# Shaping a nanobody for a phosphoribosyltransferase domain

How does a binder grip a surface made largely of loops? This site, on a phosphoribosyltransferase domain-containing protein from the Parcubacteria group, mixes aromatic rings with charged side chains and exposed backbone. A nanobody has to cover the rings while replacing the hydrogen bonds that the polar groups would otherwise make with water. All structures and effects on binding described here are computed, and none has been tested experimentally.

Target sequence: MDKIDPKWSIYCYTWNELEEDILKLVPKIRACGIKFNAIYGVPCGGLMLATKLHYIFDWPIIFGGMDRRTLVVDDISDGMKGGVTLLPYRKRGIVTATIFYHQNSQVEPNIWLRKKEVDYIYFPWQNSPEPIRQILLSP

Starting nanobody sequence: EVQLVESGGGLVQPGGSLRLSCVGSGRFSSLILVGWYRQAPGQEPEFLARIGSGDFTKYADSVKGRFTISRDLAKSTVYLQMDYLKPEDTAVYYCNAFYPILDEDAWGQGTQVTVSS

The predicted pose of the binder on its target:
Amino acid sequence: MDKIDPKWSIYCYTWNELEEDILKLVPKIRACGIKFNAIYGVPCGGLMLATKLHYIFDWPIIFGGMDRRTLVVDDISDGMKGGVTLLPYRKRGIVTATIFYHQNSQVEPNIWLRKKEVDYIYFPWQNSPEPIRQILLSP
Amino acid sequence: EVQLVESGGGLVQPGGSLRLSCVGSGRFSSLILVGWYRQAPGQEPEFLARIGSGDFTKYADSVKGRFTISRDLAKSTVYLQMDYLKPEDTAVYYCNAFYPILDEDAWGQGTQVTVSS
Repeated sequence: MDKIDPKWSIYCYTWNELEEDILKLVPKIRACGIKFNAIYGVPCGGLMLATKLHYIFDWPIIFGGMDRRTLVVDDISDGMKGGVTLLPYRKRGIVTATIFYHQNSQVEPNIWLRKKEVDYIYFPWQNSPEPIRQILLSP
Repeated sequence: EVQLVESGGGLVQPGGSLRLSCVGSGRFSSLILVGWYRQAPGQEPEFLARIGSGDFTKYADSVKGRFTISRDLAKSTVYLQMDYLKPEDTAVYYCNAFYPILDEDAWGQGTQVTVSS
């Protein structure tokens, strides 16, 4: 086949956008009427959200014993895989929040900010830039 | 090393259906970003359909409503279901997979689809 550029639609999400979006999540979290006492971040992207929210709300980050006073967070809810991650918590009446959501997900989080409208969202924590990879492979 | 393998092509009558498969291996076994393309002799390559992360899909206008892309991650396979096939659909069909972590892509070898009475 002749060469063709596939022209994938990729959204490069930034650390600065995380700061801005966390501030938009705060009022939505407050409005749900639950006195949260803990955060669980779904690894790995959810840990970034949990860390930021921990410093805002002063709720401890936990890794077990989640209940209805736990806020569960992740970066995105999309497709079958995204929904499988959050669905068990939604079935237990546990509040879930994400930055991105796509309606093809098995679960709509209780709280979300942005529609996913691209083939791939490239979160800044997902890849090692080539210079960092070279440092890690050096003797 | 074999990275992507298309199959499911063949001869079909107008109005018929075929399902193409694209099987990935190695770094492409995750099949996060997969697209289907075709090329007939003497023509430019044509984008048909793609499936991205979280099963986000896009279709070319020329095949929207007739073609459906889907993914079975347990089998490391992406499918192109082609319905209501026309003689104009005759081409070699290729899958492309993009691995965003290393900014790399791969192409399959192609599978021939012939729509003829």

Residues are numbered sequentially along each chain, without an antibody numbering scheme. The nanobody's framework initially covers the target's N-terminal segment, while its three binding loops, CDR1 to CDR3, gather around target W8, D119 and Y120.

Every substitution is in the binder. Each design is made from, and compared with, the best design so far.

## Design 1

What does V34→I/P100→V do to the starting nanobody?

Prediction: Computed binding goes down. In CDR1, V34 only grazes target W8, whereas P100 in CDR3 rests against target Y120 and hydrogen-bonds through its backbone to target Y122. The variant cannot be placed reliably on the target. Proline may hold CDR3 in a useful shape, though the bulkier isoleucine could also be responsible.

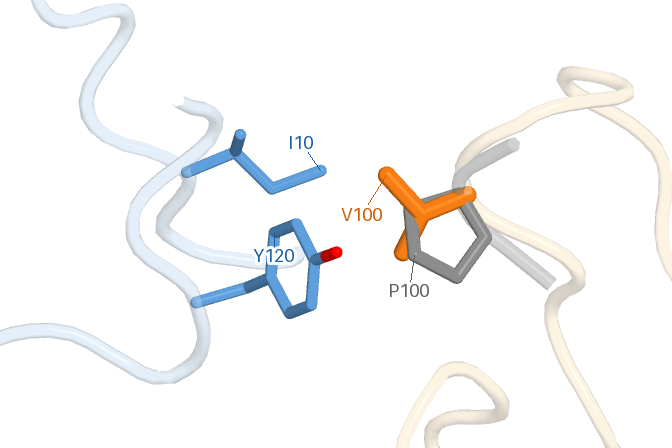
P100→V beside target I10 and Y120, with the old side chain gray, the new one orange and target residues blue. Throughout, dashed lines are the polar contacts of just the one model drawn; the text goes by what most predictions agree on, which may be fewer bonds.

## Design 2

How does the nanobody respond to F56→Y/D103→N?

Prediction: It ranks better and becomes the best design so far, with both substitutions carried forward. In CDR2, tyrosine keeps phenylalanine's contacts with target H102, E117, V118 and D119, and adds a hydrogen bond to the E117 backbone. Position 103 in CDR3 has no lasting target contact with either residue. The added hydroxyl is the likelier explanation, since it offers a polar partner without sacrificing the ring, but the two effects are not separated.

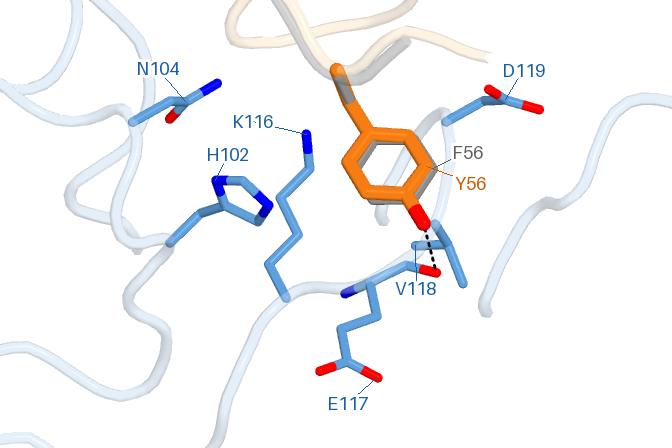
F56→Y among target H102, E117, V118 and D119.

## Design 3

What follows from G35→T/R50→K?

Prediction: Predicted affinity decreases sharply. R50 in CDR2 lies against target W8 and D119, forms a salt bridge with D119 and hydrogen-bonds to the target K7 backbone. Lysine keeps the salt bridge and the W8 contact but loses the backbone bond, and binder Y56 loses its hold on target E117. Position 35 in CDR1 brushes W8 before and after. Charge alone may be insufficient here, as arginine's broad, flat end can serve several partners at once.

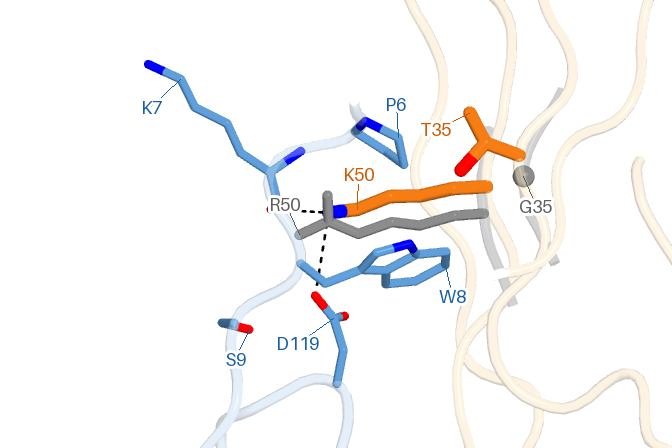
R50→K and G35→T near target K7, W8 and D119.

## Design 4

How does G35→R/I51→F compare?

Prediction: This is a much poorer predicted binder. G35 and the CDR2 residue I51 both make only glancing contact with target W8, and the variant has no dependable modeled position. The larger side chains may crowd the interface or disturb the nanobody's own packing.

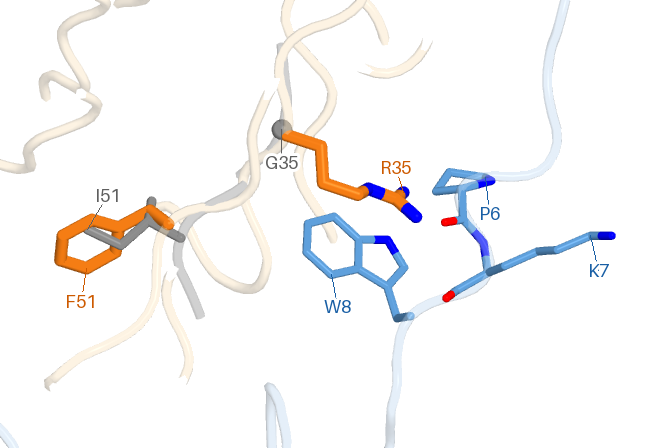
G35→R and I51→F, laid onto the earlier design's pose, near target P6, K7 and W8.

## Design 5

What is the effect of R50→T/I51→V in CDR2?

Prediction: The pair is predicted to weaken binding greatly. No reliable complex emerges, so the new contacts are unknown. Threonine is short and neutral, and probably cannot replace arginine's bridge between the target K7 backbone and D119. Valine makes a smaller change, at a position that hardly meets the target.

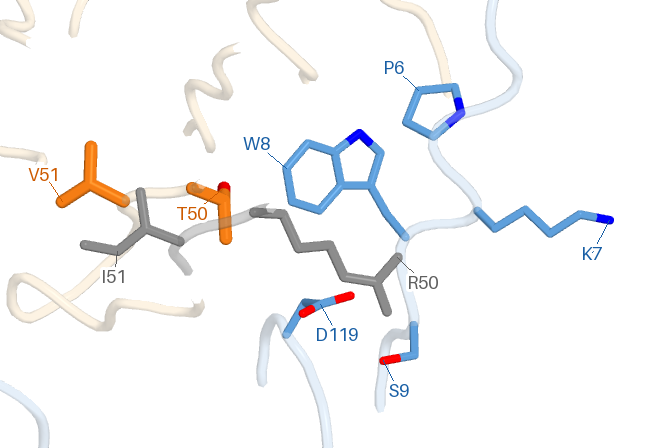
R50→T and I51→V near target K7, W8 and D119.

## Design 6

What happens with Y99→D/D105→E in CDR3?

Prediction: Predicted affinity increases, and both substitutions join those from design 2 in the best design so far. Position 99 has no persistent target contact before or after, and the longer side chain at 105 just reaches target P6. Over in CDR2, D55 gains a hydrogen bond to the target M80 backbone. The direct contacts do not explain the improvement, which may come from a change in loop shape or overall charge.

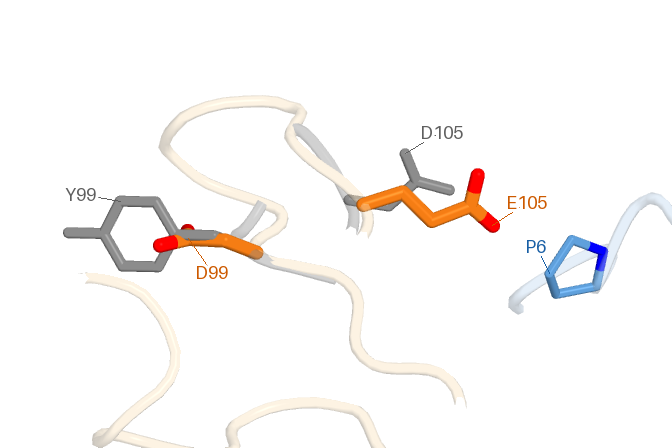
D105→E and Y99→D, with target P6.

## Design 7

Where does V34→A/Y56→F leave the design?

Prediction: It ranks far worse. Phenylalanine still meets target H102, E117 and V118, but loses the E117 backbone bond and the D119 contact. The bond from binder D55 to target M80 also disappears. This fits a useful role for the tyrosine hydroxyl. However, A34, which skims target W8 as valine did, might also leave a gap within the nanobody.

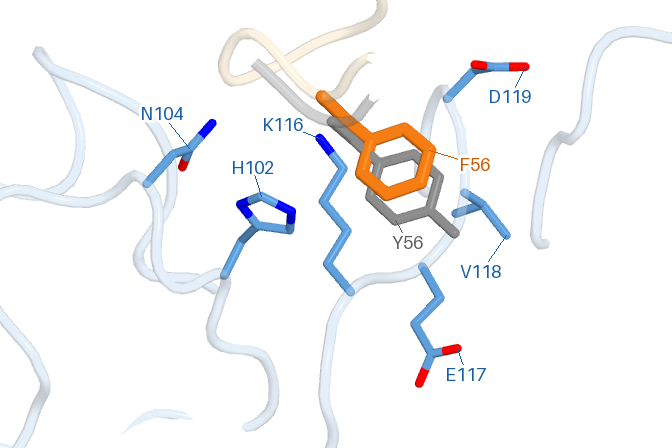
Y56→F among target H102, E117, V118 and D119.

## Design 8

How does CDR2 respond to G52→E/D55→N?

Prediction: Computed binding drops steeply. G52 sits at the edge of target D119, while D55 touches target G79 and hydrogen-bonds to the M80 backbone and, through its own backbone, to N104. The variant's placement is too uncertain to read contacts from. Glutamate plausibly brings unwelcome bulk and negative charge close to D119, and asparagine may alter the bonding at 55.

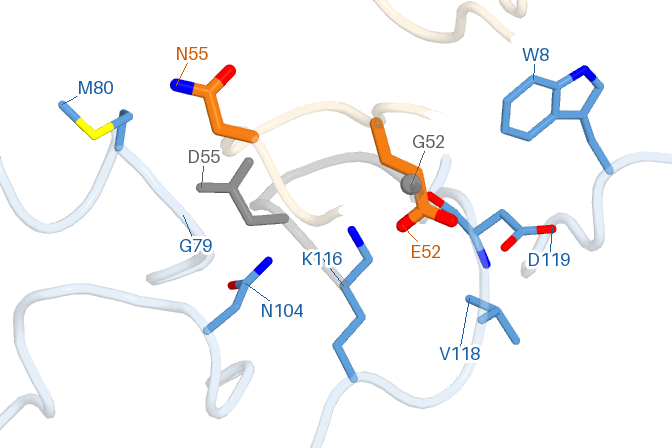
D55→N and G52→E near target G79, M80, N104 and D119.

## Design 9

What does S53→W/G54→S change in the same loop?

Prediction: The result is a far poorer predicted binder. S53 hydrogen-bonds to target K116 and the D119 backbone through both its side chain and its main chain, and lies against target Y120. Tryptophan keeps only a faint Y120 contact. S54 meets target D78 but lacks glycine's backbone bonds to target G79 and N104. New bonds from binder Y56 and N96 do not compensate, suggesting that this turn needs small residues to approach closely.

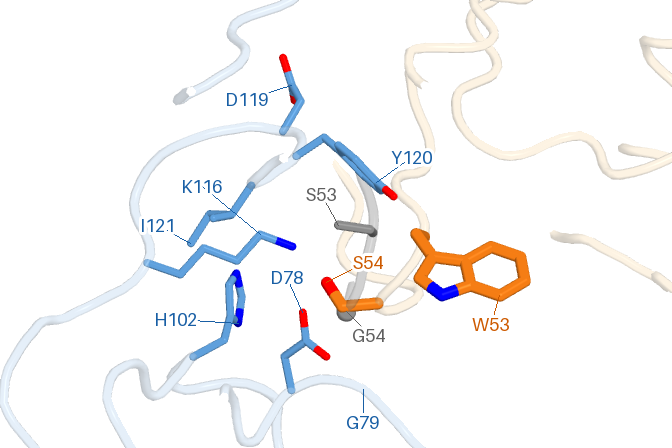
G54→S and S53→W near target D78, G79, K116, D119 and Y120.

## Design 10

How does I51→F/G54→R fare?

Prediction: Computed binding goes down a long way. R54 forms a salt bridge with target D75, but gives up glycine's backbone bonds to target G79 and N104. Binder D55 and Y56 also lose their bonds to target N104 and E117, respectively. F51 stays marginal to target W8. As with serine, a side chain at 54 seems to displace the turn.

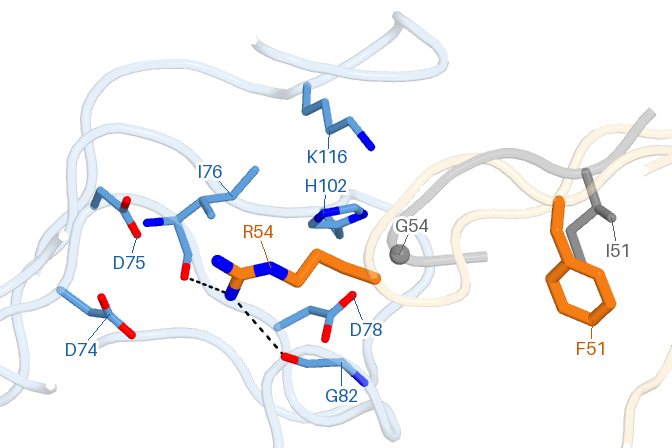
G54→R and I51→F, with target D75, D78, H102 and K116.

## Design 11

What comes of D55→V/I101→T?

Prediction: The design ranks much worse. Valine contacts target G79, M80, H102 and N104 and makes a backbone bond to target D78. Yet aspartate's hydrogen bonds are gone, as are those of neighboring binder G54. In CDR3, position 101 stays peripheral to target Y120 and Y122. Broader nonpolar contact appears to be a poor trade for the turn's original bonds.

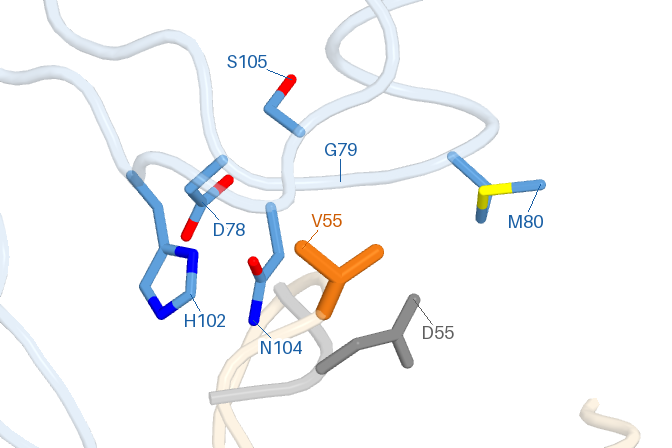
D55→V among target D78, G79, M80, H102 and N104.

## Design 12

What does L33→Y/Y56→F do?

Prediction: A large fall in predicted affinity results, with no trustworthy arrangement of the complex. L33 in CDR1 fits against target W8, D119 and Y120, where tyrosine may be too large. Phenylalanine at 56 removes the hydroxyl, but it allowed a defined complex in the starting nanobody and design 7, which casts suspicion on Y33.

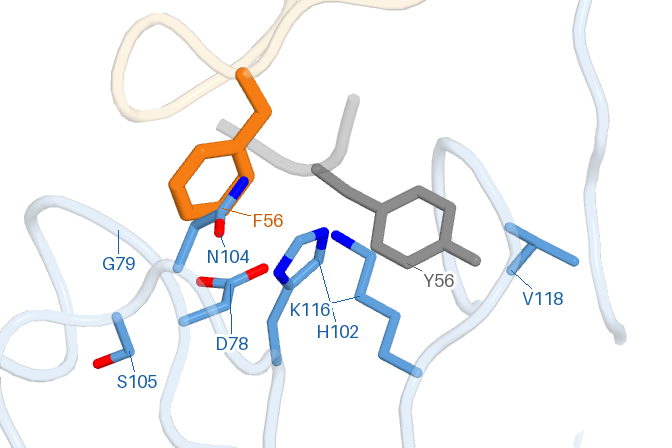
Y56→F near target H102, N104, K116 and V118.

## Design 13

How does R50→L/P100→A compare?

Prediction: These substitutions are predicted to weaken binding severely, and the model settles on no convincing complex. Leucine cannot supply arginine's salt bridge to target D119 or its bonds to the target P6 and K7 backbone. Alanine removes the proline ring that lay against target Y120. Either loss could matter.

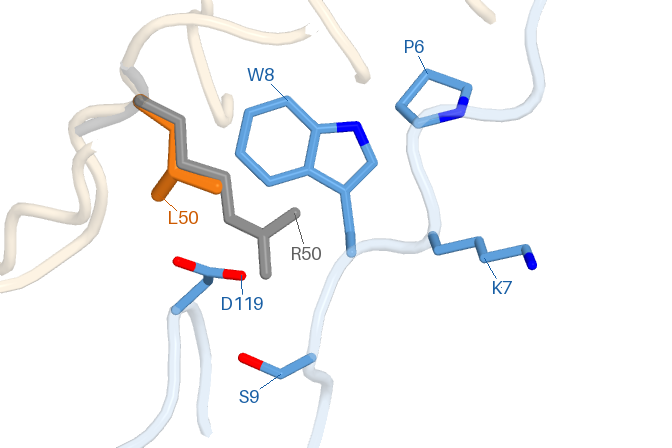
R50→L, laid onto the earlier design's pose, near target P6, K7, W8 and D119.

## Design 14

What is the effect of F98→L/P100→D in CDR3?

Prediction: Predicted affinity decreases. F98 spans target W8 and I10, whereas leucine reaches only W8. Aspartate at 100 leaves target Y120 and finds no stable partner. Binder L33 and L102 pick up contacts with I10 and Y120, respectively, but binder R50 and D55 lose bonds to the target backbone. This nonpolar patch probably suits the original rings better.

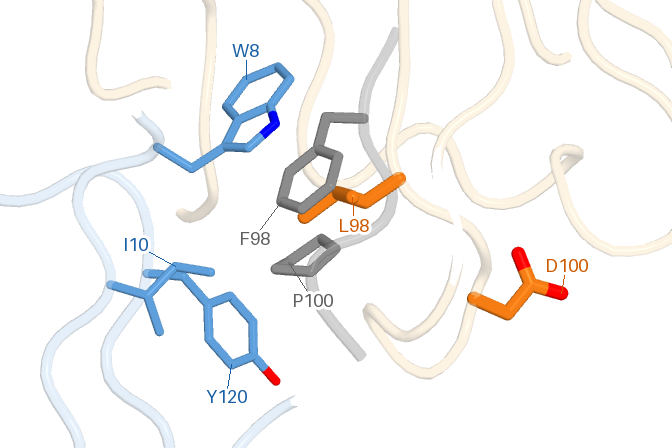
F98→L and P100→D beside target W8, I10 and Y120.

## Design 15

What follows from D55→I/N96→K?

Prediction: Computed binding goes down markedly. In CDR3, N96 lightly contacts target P6 and W8, and lysine instead forms a salt bridge with target D5. Framework Y37 also moves to D5, leaving target I4 and P6. Like valine, I55 bonds through its backbone to target D78, while aspartate's bonds and the link from binder G54 to target G79 vanish. A branched nonpolar residue again seems to reposition the turn.

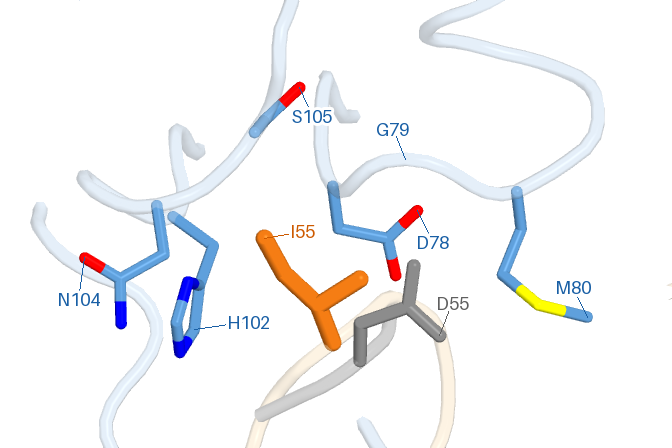
D55→I near target D78, G79, M80, N104 and S105.

## Design 16

How does the nanobody respond to Y56→L/P100→F?

Prediction: It ranks far worse. Leucine retains only target H102 from tyrosine's contacts and loses the E117 backbone bond. F100 trades target Y120 for I10, C12 and Y122. The nanobody shifts on the target, and binder K58 gains a salt bridge to target D119. Losing one ring and enlarging another may pull the loops away from their earlier fit.

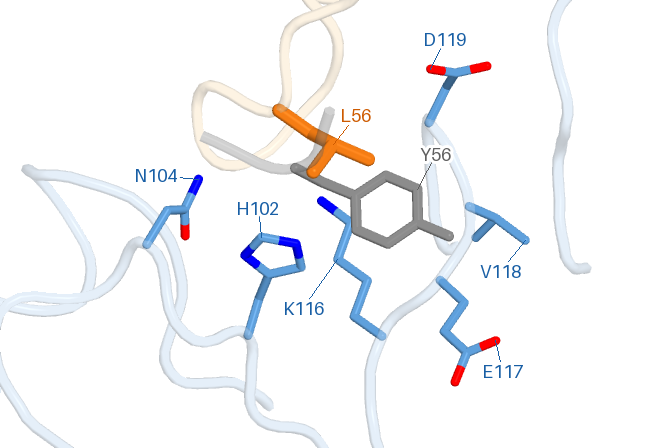
Y56→L near target H102, E117, V118 and D119.

## What this target wants from a binder

The best overall is design 6, carrying F56→Y/Y99→D/D103→N/D105→E. It is a far better predicted binder than the starting nanobody, although confidence in its modeled interface is moderate.

Final nanobody sequence: EVQLVESGGGLVQPGGSLRLSCVGSGRFSSLILVGWYRQAPGQEPEFLARIGSGDYTKYADSVKGRFTISRDLAKSTVYLQMDYLKPEDTAVYYCNAFDPILNEEAWGQGTQVTVSS

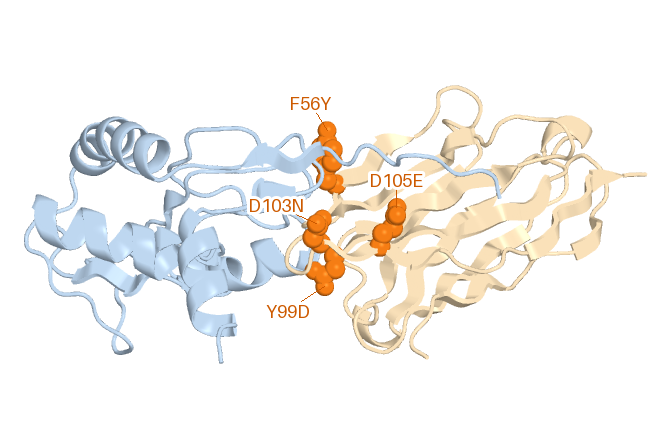
The whole final complex, with the target pale blue, the binder pale orange and side chains that differ from the start as orange spheres.

Because substitutions come in pairs, each position's role is an inference. The predictions favor a CDR2 that meets the target's backbone closely. Binder R50 links the target P6 and K7 backbone to D119. A small hydroxyl-bearing residue at 53, glycine at 54 and aspartate at 55 fit the turn against target K116, D119, G79, M80 and N104. Tyrosine at 56 offers both a ring and a bond to the target E117 backbone.

Around target W8, I10 and Y120, the predictions favor the nonpolar shapes of binder L33, F98 and P100. Framework Y37, Q39, P45 and W107 cover the target's N-terminal segment, though no design varies them. Binder D99, N103 and E105 are worth retaining, but have no clear contact role.

The predictions argue against replacing R50, adding bulk at binder positions 33, 35 or 52 to 54, or making 55 nonpolar. They also disfavor gaining a salt bridge or extra surface contact at the cost of established backbone hydrogen bonds.